# Reading a nanobody interface on a DUF86 protein

The target was a DUF86 domain-containing protein from the Terrabacteria group. Its binding site was mostly helical, mixing nonpolar side chains with charges of both signs.

Target sequence: MSRDLESLIDIERAATRILRFSQGIQYSQLIDNNEKLSAILYQVTIIGEATKRISPEFRQSHPEIPWRNLAGMRDIIIHQYDQVDFDIVWDVIQHKLPQLLISLQPLITNFNTPS

Starting nanobody (VHH): EVQLLESGGGLVQPGGSLRLSCAASGFTFSDYAMSWVRQAPGKGPEWVSGIGVYRSKAYYARSVKGRFTISRDNSKNTLYLQMNSLRAEDTAVYYCARASWWSTNFGDLEDIDYRGQGTLVTVSS

Backbone model:
């Protein structure tokens, strides 16, 4: 399996785990639940590291994926003094990750199929 | 077509106030983080303030925090900037800006995908 495909699958898997961890929670529970938050942030780190492993050529040919934002997402969420921006975390969970999974699916499914 | 139309600029004395408005059309306004960016004469663009999607959380550059208030009215597709305690260094063209849908990094001008033509604010005694 190519390094790019492995990395795409790692991103998909981590994003899916975040959505599963946050299933059924409310915004207030995100603030109060350090265990879920820590699990979510760990998976965000996995997304960032996997994104950095994707080749420059693949990233350039697929500008529909926000490679830069994915690679830096943990640093945006966690401010100085380890304060978490919960509105960003919530937006990522509610809107960004579901769209990411939709955008990733054809890249994974069609990886070895030239257009 | 995405359109952003700023208004409310003008001449004001130091210590005065202005309220800027930005009418948005051509996209689902409530889905996007929005920002104000300004460009002073002879200088590059500077991010001023941003407002998020969920709960409309506001973010400010250090130079304007405590003096400026960003807000949005999603029912009117309108972004606002209330500017109080204005100083001569606030003189600039102020642009309404839409962040790309994927933006999670307020203050990064590269995450802006559209901006309007701007409205001039002049602070002079």
């Amino acid at each position: 399996m190519s390094r790019d495909l492995e990395s795409l699958i790692d991103i998909e898997r981590a994003a899916t785990r975040i959505l599963r961890f946050s299933q059924g929670i409310q915004y207030s529970q995100l603030i109060d639940n350090n265990e879920k938050l820590s699990a979510i942030l760990y998976q965000v780190t996995i997304i960032g590291e996997a994104t950095k492993r994707i080749s420059p050529e693949f990233r350039q040919s697929h500008p529909e994926i926000p490679w830069r934002n994915l690679a830096g997402m943990r640093d945006i969420i966690i401010h100085q003094y380890d304060q978490v921006d919960f509105d960003i975390v919530w937006d990522v969970i509610q809107h960004k990750l579901p769209q990411l999974l939709i955008s990733l699916q054809p890249l994974i499914t069609n990886f070895n199929t030239p257009s | 077509e995405v359109q952003l139309l700023e208004s409310g600029g003008g001449l004001v004395q130091p210590g005065g106030s202005l309220r800027l408005s930005c009418a948005a059309s051509g996209f689902t306004f409530s889905d996007y983080a929005m920002s104000w960016v300004r460009q002073a004469p002879g200088k590059g663009p500077e991010w001023v303030s941003g407002i998020g999607v969920y709960r409309s959380k506001a973010y400010y550059a250090r130079s304007v925090k405590g003096r400026f208030t960003i807000s949005r009215d999603n029912s009117k597709n309108t972004l606002y900037l209330q500017m109080n305690s204005l100083r001569a260094e606030d003189t600039a063209v102020y642009y309404c800006a839409r962040a790309s849908w994927w933006s999670t990094n307020f203050g990064d001008l590269e995450d802006i995908d559209y901006r309007g033509q701007g409205t001039l604010v002049t602070v002079s005694s």

Structures and binding effects alike came from computer modelling, not measurement. Numbering ran sequentially along each chain rather than by an antibody scheme. Each mutant was made by editing the parent sequence, meaning the best binder so far.

## The CDR2 and CDR3 footprint

W101Y + T104G ranked lower than the starting design. Binder Trp101 had rested against target His95, Lys96 and Gln99, and binder Thr104 against target Ile88. Smaller side chains may have covered these surfaces less well, but the mutant could not be placed reliably.

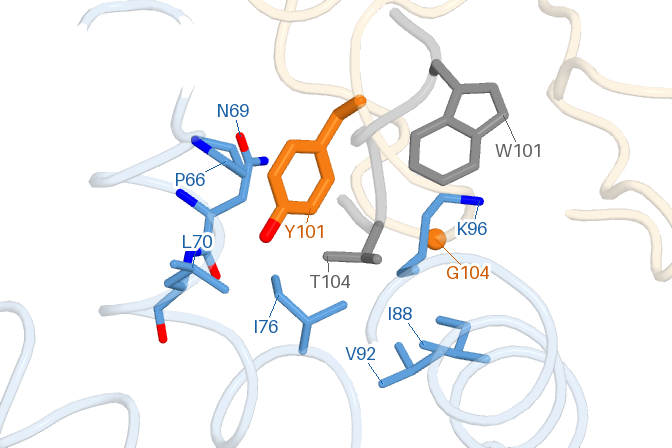
W101Y + T104G overlaid on the parent's pose near target Ile88 and Lys96, with old side chains gray, new ones orange and target residues blue. Each close-up shows one of several predicted models, with close polar atoms joined by dashes; the text counts only contacts that most of the models share.

Predicted binding for R55L + Y59Q + E110D + D111N was weaker, and its pose uncertain. Binder Arg55 had touched target Tyr27, binder Tyr59 had hydrogen-bonded to target Asp85, and binder Asp111 had formed a salt bridge with target Arg68. Disturbing any of these could have contributed.

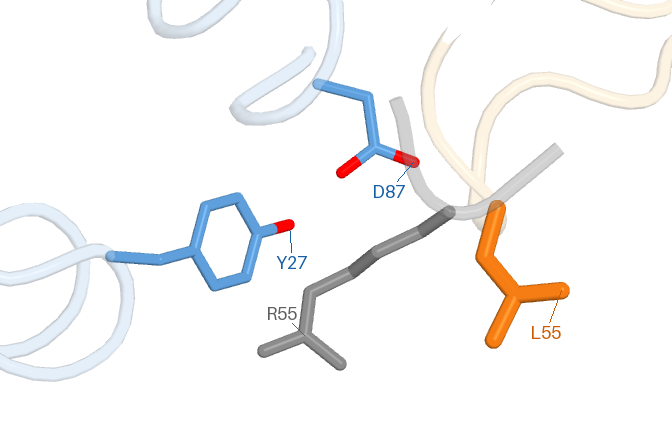
R55L overlaid on the parent's pose beside target Tyr27 and Asp87.

F106Y + G107E ranked far higher and became the parent sequence. Neither position had made steady contact before. Now binder Tyr106 grazed target Ile88, binder Glu107 remained free, and binder Tyr54 gained contact with target Asp87. These small changes did not explain so large a gain.

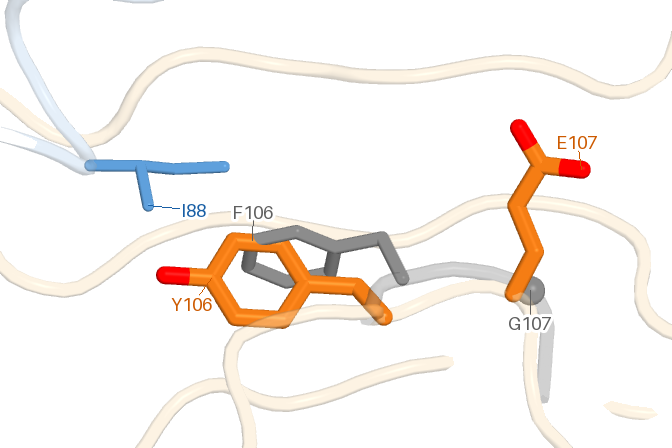
F106Y + G107E near target Ile88.

## The CDR3 aromatics and the acids facing target Arg68

A99L + W101F + W102K + E107G greatly underperformed the new parent sequence in silico, with no dependable pose. Binder Trp102 had lain against target Pro66, Lys96, Gln99 and Leu100. Lysine replaced that broad ring with a positive charge near the target's own lysine, a plausible penalty, although the mutant also reversed a retained edit.

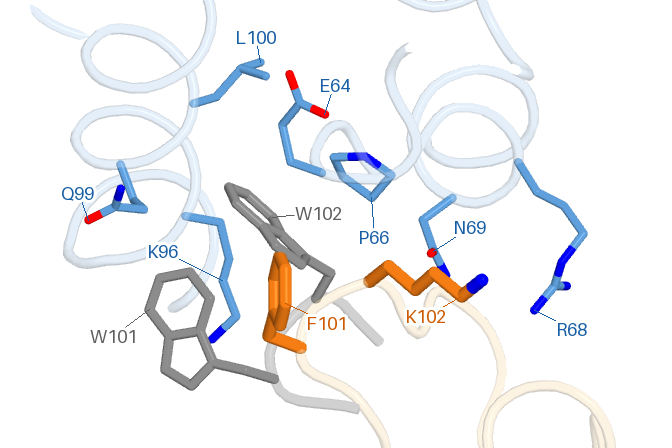
W102K and W101F overlaid on the parent's pose near target Pro66, Lys96 and Leu100.

R55E + N105Y + E110Q + D111E was predicted to bind much more weakly. In this parent sequence, binder Arg55 paired with target Asp87, and binder Glu110 and Asp111 with target Arg68. Reversing one charge, removing another and lengthening the third side chain probably upset those salt bridges, though the new contacts were unresolved.

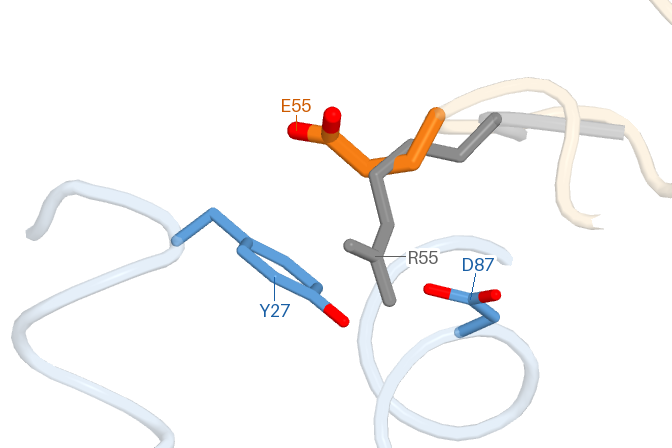
R55E beside target Tyr27 and Asp87.

D108N + D111T ranked far lower and could not be positioned with confidence. Both binder aspartates had formed salt bridges with target Arg68, and the second had also hydrogen-bonded to target Asn69. Since the replacements were polar but neutral, the result suggested that charge mattered at one or both positions.

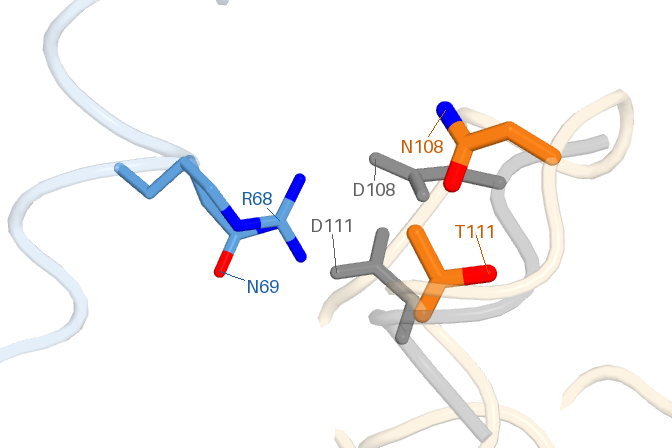
D108N + D111T overlaid on the parent's pose near target Arg68 and Asn69.

With Y59L + W101K + S103N + E110F, predicted binding was much weaker. The edits removed a hydroxyl bonded to target Asp85, a ring beside target Lys96 and an acid paired with target Arg68. No trustworthy pose emerged to show what replaced these contacts.

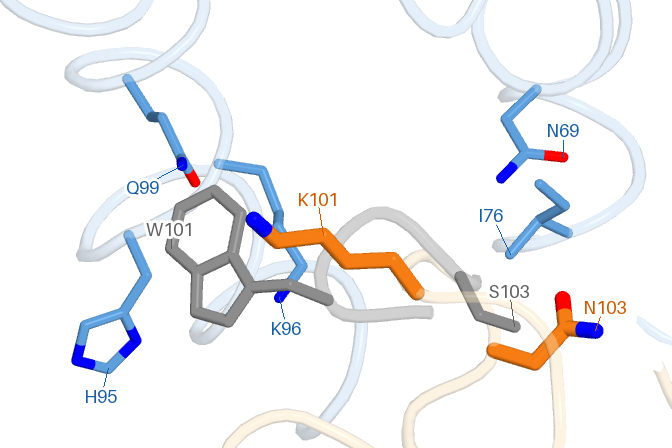
W101K and S103N with target Asn69, His95, Lys96 and Gln99.

W102T + D111S underperformed by a wide margin in silico, its placement again unclear. Threonine was probably too small to cover target Pro66 and Leu100 as tryptophan had, and serine could not preserve the salt bridge to target Arg68.

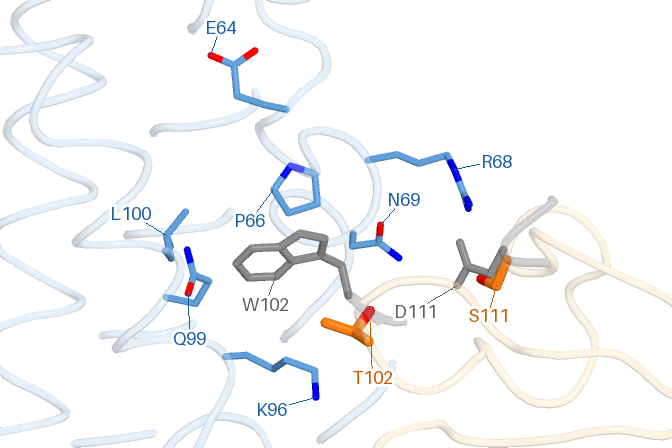
W102T + D111S overlaid on the parent's pose near target Pro66, Arg68 and Leu100.

## CDR3 along the target helices

D31S + S56G + W101F + T104I was predicted to bind more tightly, and all four edits were carried forward. Where threonine had reached only target Ile88, binder Ile104 also met target Met73 and Ile76, a nonpolar patch suited to a hydrocarbon side chain. Binder Phe101 kept tryptophan's contacts, including the backbone hydrogen bond to target Lys96. Binder positions 31 and 56 made no lasting contact, and binder Tyr54 lost its contact with target Asp87. The added nonpolar packing was a likely contributor, but was never tested alone.

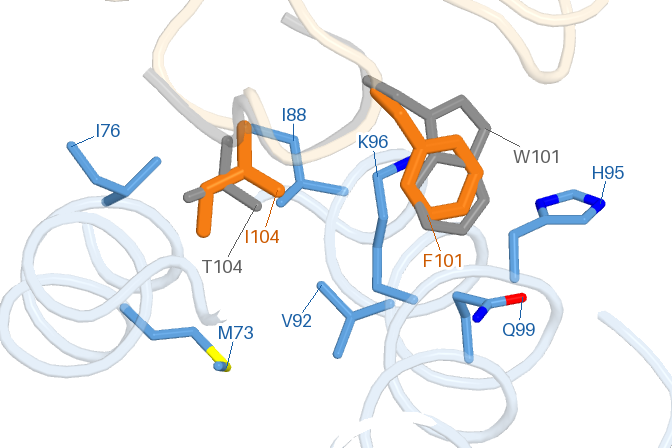
W101F and T104I with target Met73, Ile76, Ile88 and Lys96.

V53Y + W102Y + D108R + D111T ranked far lower than this new parent sequence and lacked a reliable pose. Two acids that had paired with target Arg68 were gone, one replaced by a potentially repulsive arginine. The smaller ring at binder position 102 may have added to the cost.

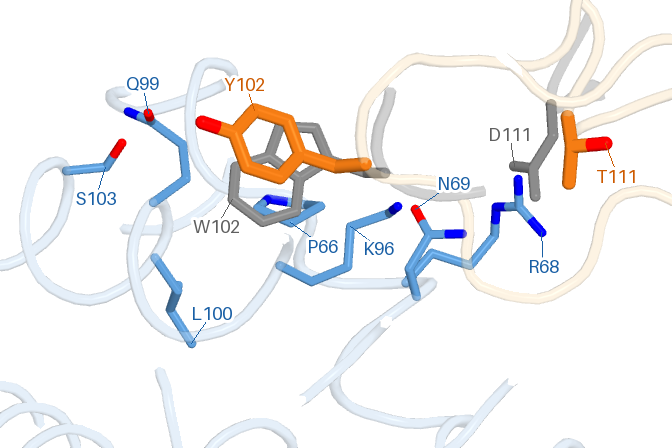
W102Y and D111T overlaid on the parent's pose near target Pro66, Arg68 and Leu100.

For Y59N + S103R + N105E + D111G, predicted binding was weaker. Binder Asn59 no longer held target Asp85, binder Gly111 lost target Arg68 and Asn69, and binder Glu105 only brushed target Ile76, where asparagine had packed. The pose shifted, breaking the salt bridge from binder Lys57 to target Asp85. New contacts from binder Ser31 and Val53 apparently did not compensate.

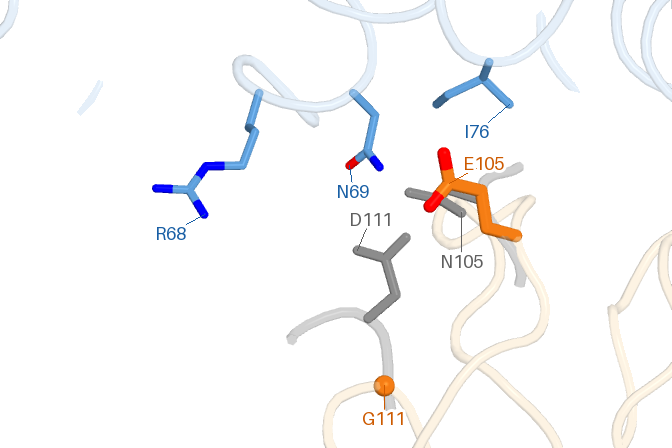
N105E and D111G with target Arg68, Asn69 and Ile76.

## CDR2 against target Tyr27 and Trp90

Y54F + A99L outperformed the parent sequence in silico and replaced it. Binder Tyr54 had leaned on target Trp90, whereas phenylalanine also reached target Tyr27 and Asp87. Losing the hydroxyl may have let the ring settle more closely. Binder Tyr106 also packed against target Ile88. Binder Leu99, like the alanine before it, made no steady contact, though an indirect effect remained possible.

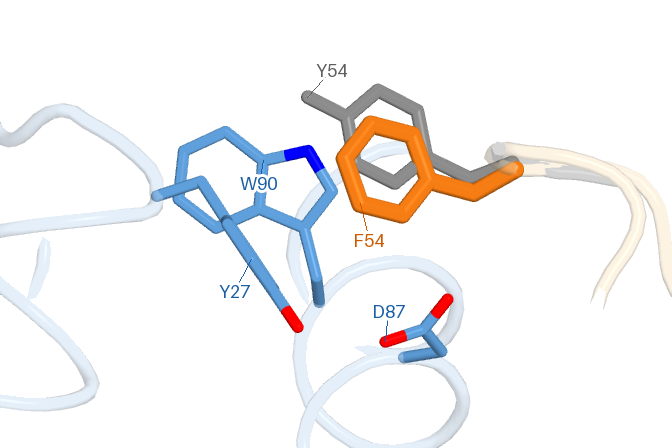
Y54F among target Tyr27, Asp87 and Trp90.

R55F + E110Y was predicted to bind more weakly. Binder Phe55 lay against target Tyr27, Asp87 and Trp90, but lacked arginine's hydrogen bond and salt bridge, and neighbouring Phe54 lost target Tyr27 and Asp87. Binder Tyr110 merely skimmed target Arg68, which glutamate had bridged. Aromatic contact seemed a poor exchange for these charge pairs.

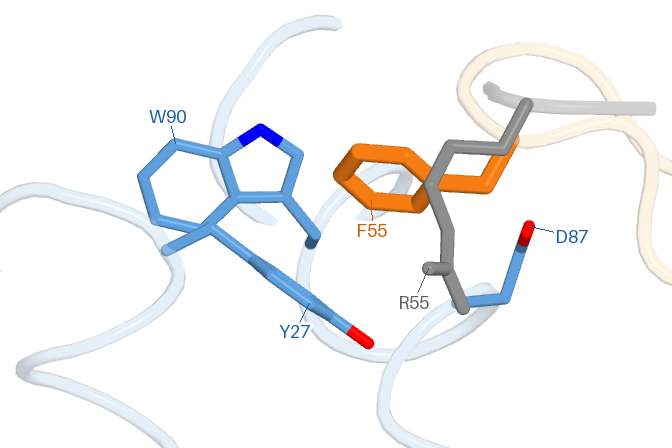
R55F among target Tyr27, Asp87 and Trp90.

F54Y + F101A ranked far lower. Binder Tyr54 retained target Tyr27 and Trp90 but lost Asp87. Binder Ala101 kept the backbone hydrogen bond to target Lys96 while losing the ring's packing against target His95, Lys96 and Gln99, suggesting that this bond alone was insufficient.

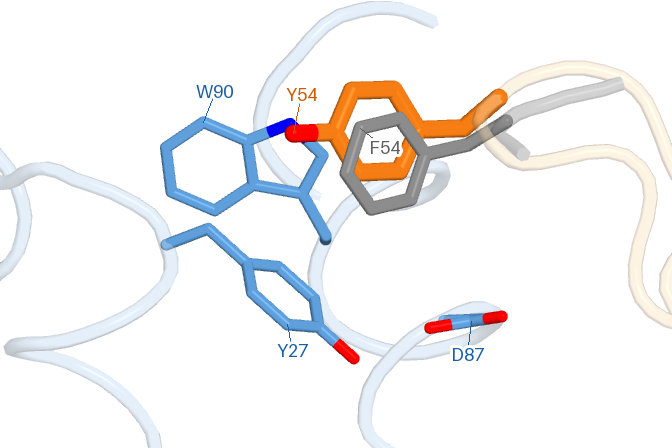
F54Y beside target Tyr27, Asp87 and Trp90.

F54Y + Y106F underperformed in silico. Binder Tyr54 kept target Trp90 but traded target Tyr27 and Asp87 for His95, while binder Phe106 still met target Ile88. This mutant shared F54Y with the previous one, so the steeper drop there pointed toward F101A, without isolating it.

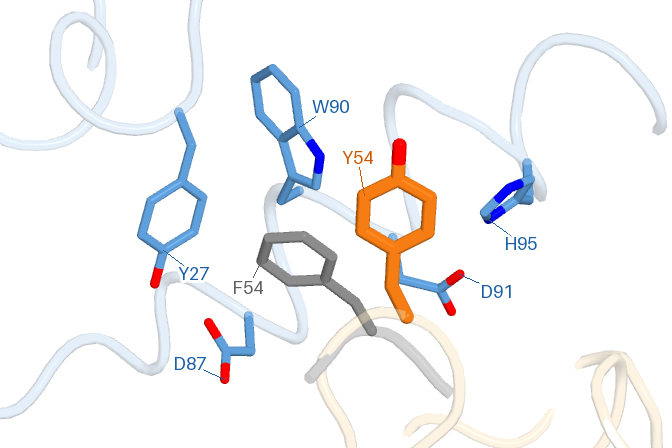
F54Y with target Tyr27, Asp87, Trp90 and His95.

## Nonpolar patches and their polar neighbours

Y59K + W102L made predicted binding much weaker and left the pose undetermined. Leucine, though hydrophobic, may have been too small to span target Pro66, Lys96, Gln99 and Leu100 as tryptophan had. Lysine could in principle pair with target Asp85, but might not have reproduced tyrosine's hydrogen bond and packing.

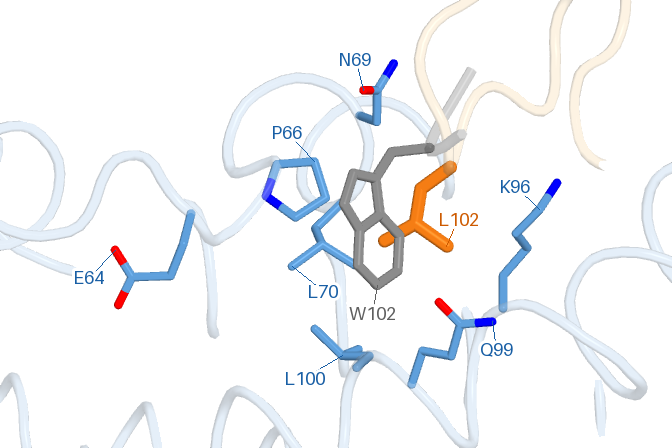
W102L overlaid on the parent's pose near target Pro66, Lys96 and Leu100.

R55Y + I104N + D108N + D111T ranked far lower. Binder Tyr55 lacked the salt bridge to target Asp87, and the binder's polar Asn104 kept target Ile88 but lost Met73 and Ile76. Binder positions 108 and 111 both let go of target Arg68. Charge pairing and nonpolar packing thus declined together.

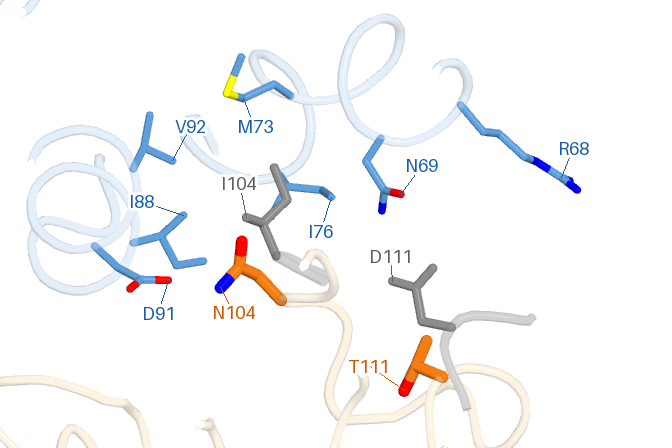
I104N and D111T with target Arg68, Met73, Ile76 and Ile88.

## The interface as a whole

The best design was the Y54F + A99L mutant, which ranked far higher than the start and had a confidently predicted interface. In all, it carried D31S + Y54F + S56G + A99L + W101F + T104I + F106Y + G107E.

Final sequence: EVQLLESGGGLVQPGGSLRLSCAASGFTFSSYAMSWVRQAPGKGPEWVSGIGVFRGKAYYARSVKGRFTISRDNSKNTLYLQMNSLRAEDTAVYYCARLSFWSINYEDLEDIDYRGQGTLVTVSS

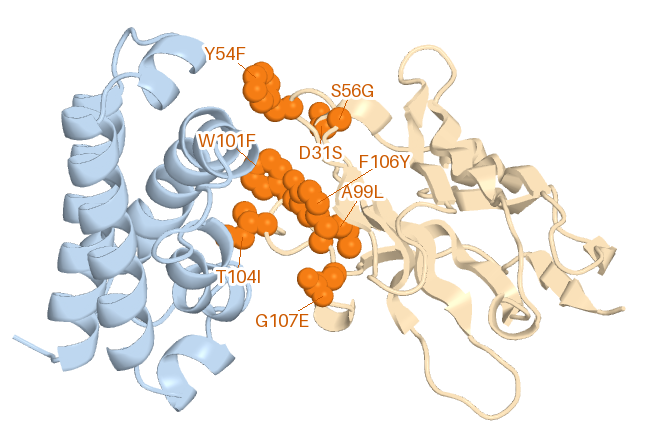
The final complex, with the target pale blue, the binder pale orange and side chains that differ from the start as orange spheres.

Because edits always came in groups, preferences at single positions remained inferences. In the binder's CDR3, the predictions favored phenylalanine or tryptophan at 101 against target His95, Lys96 and Gln99, and tryptophan at 102 over target Pro66 and Leu100. They also favored isoleucine at 104 on target Met73, Ile76 and Ile88, the binder pair Tyr106 and Glu107, and acids at 108, 110 and 111 around target Arg68.

In CDR2, they favored phenylalanine at 54 against target Tyr27 and Trp90, arginine at 55 facing target Asp87, and tyrosine at 59 facing target Asp85, alongside the binder's unedited Lys57. They disfavored mutants that stripped the rings from binder positions 59, 101 or 102, or that neutralized or reversed the charges facing target Arg68 and Asp87.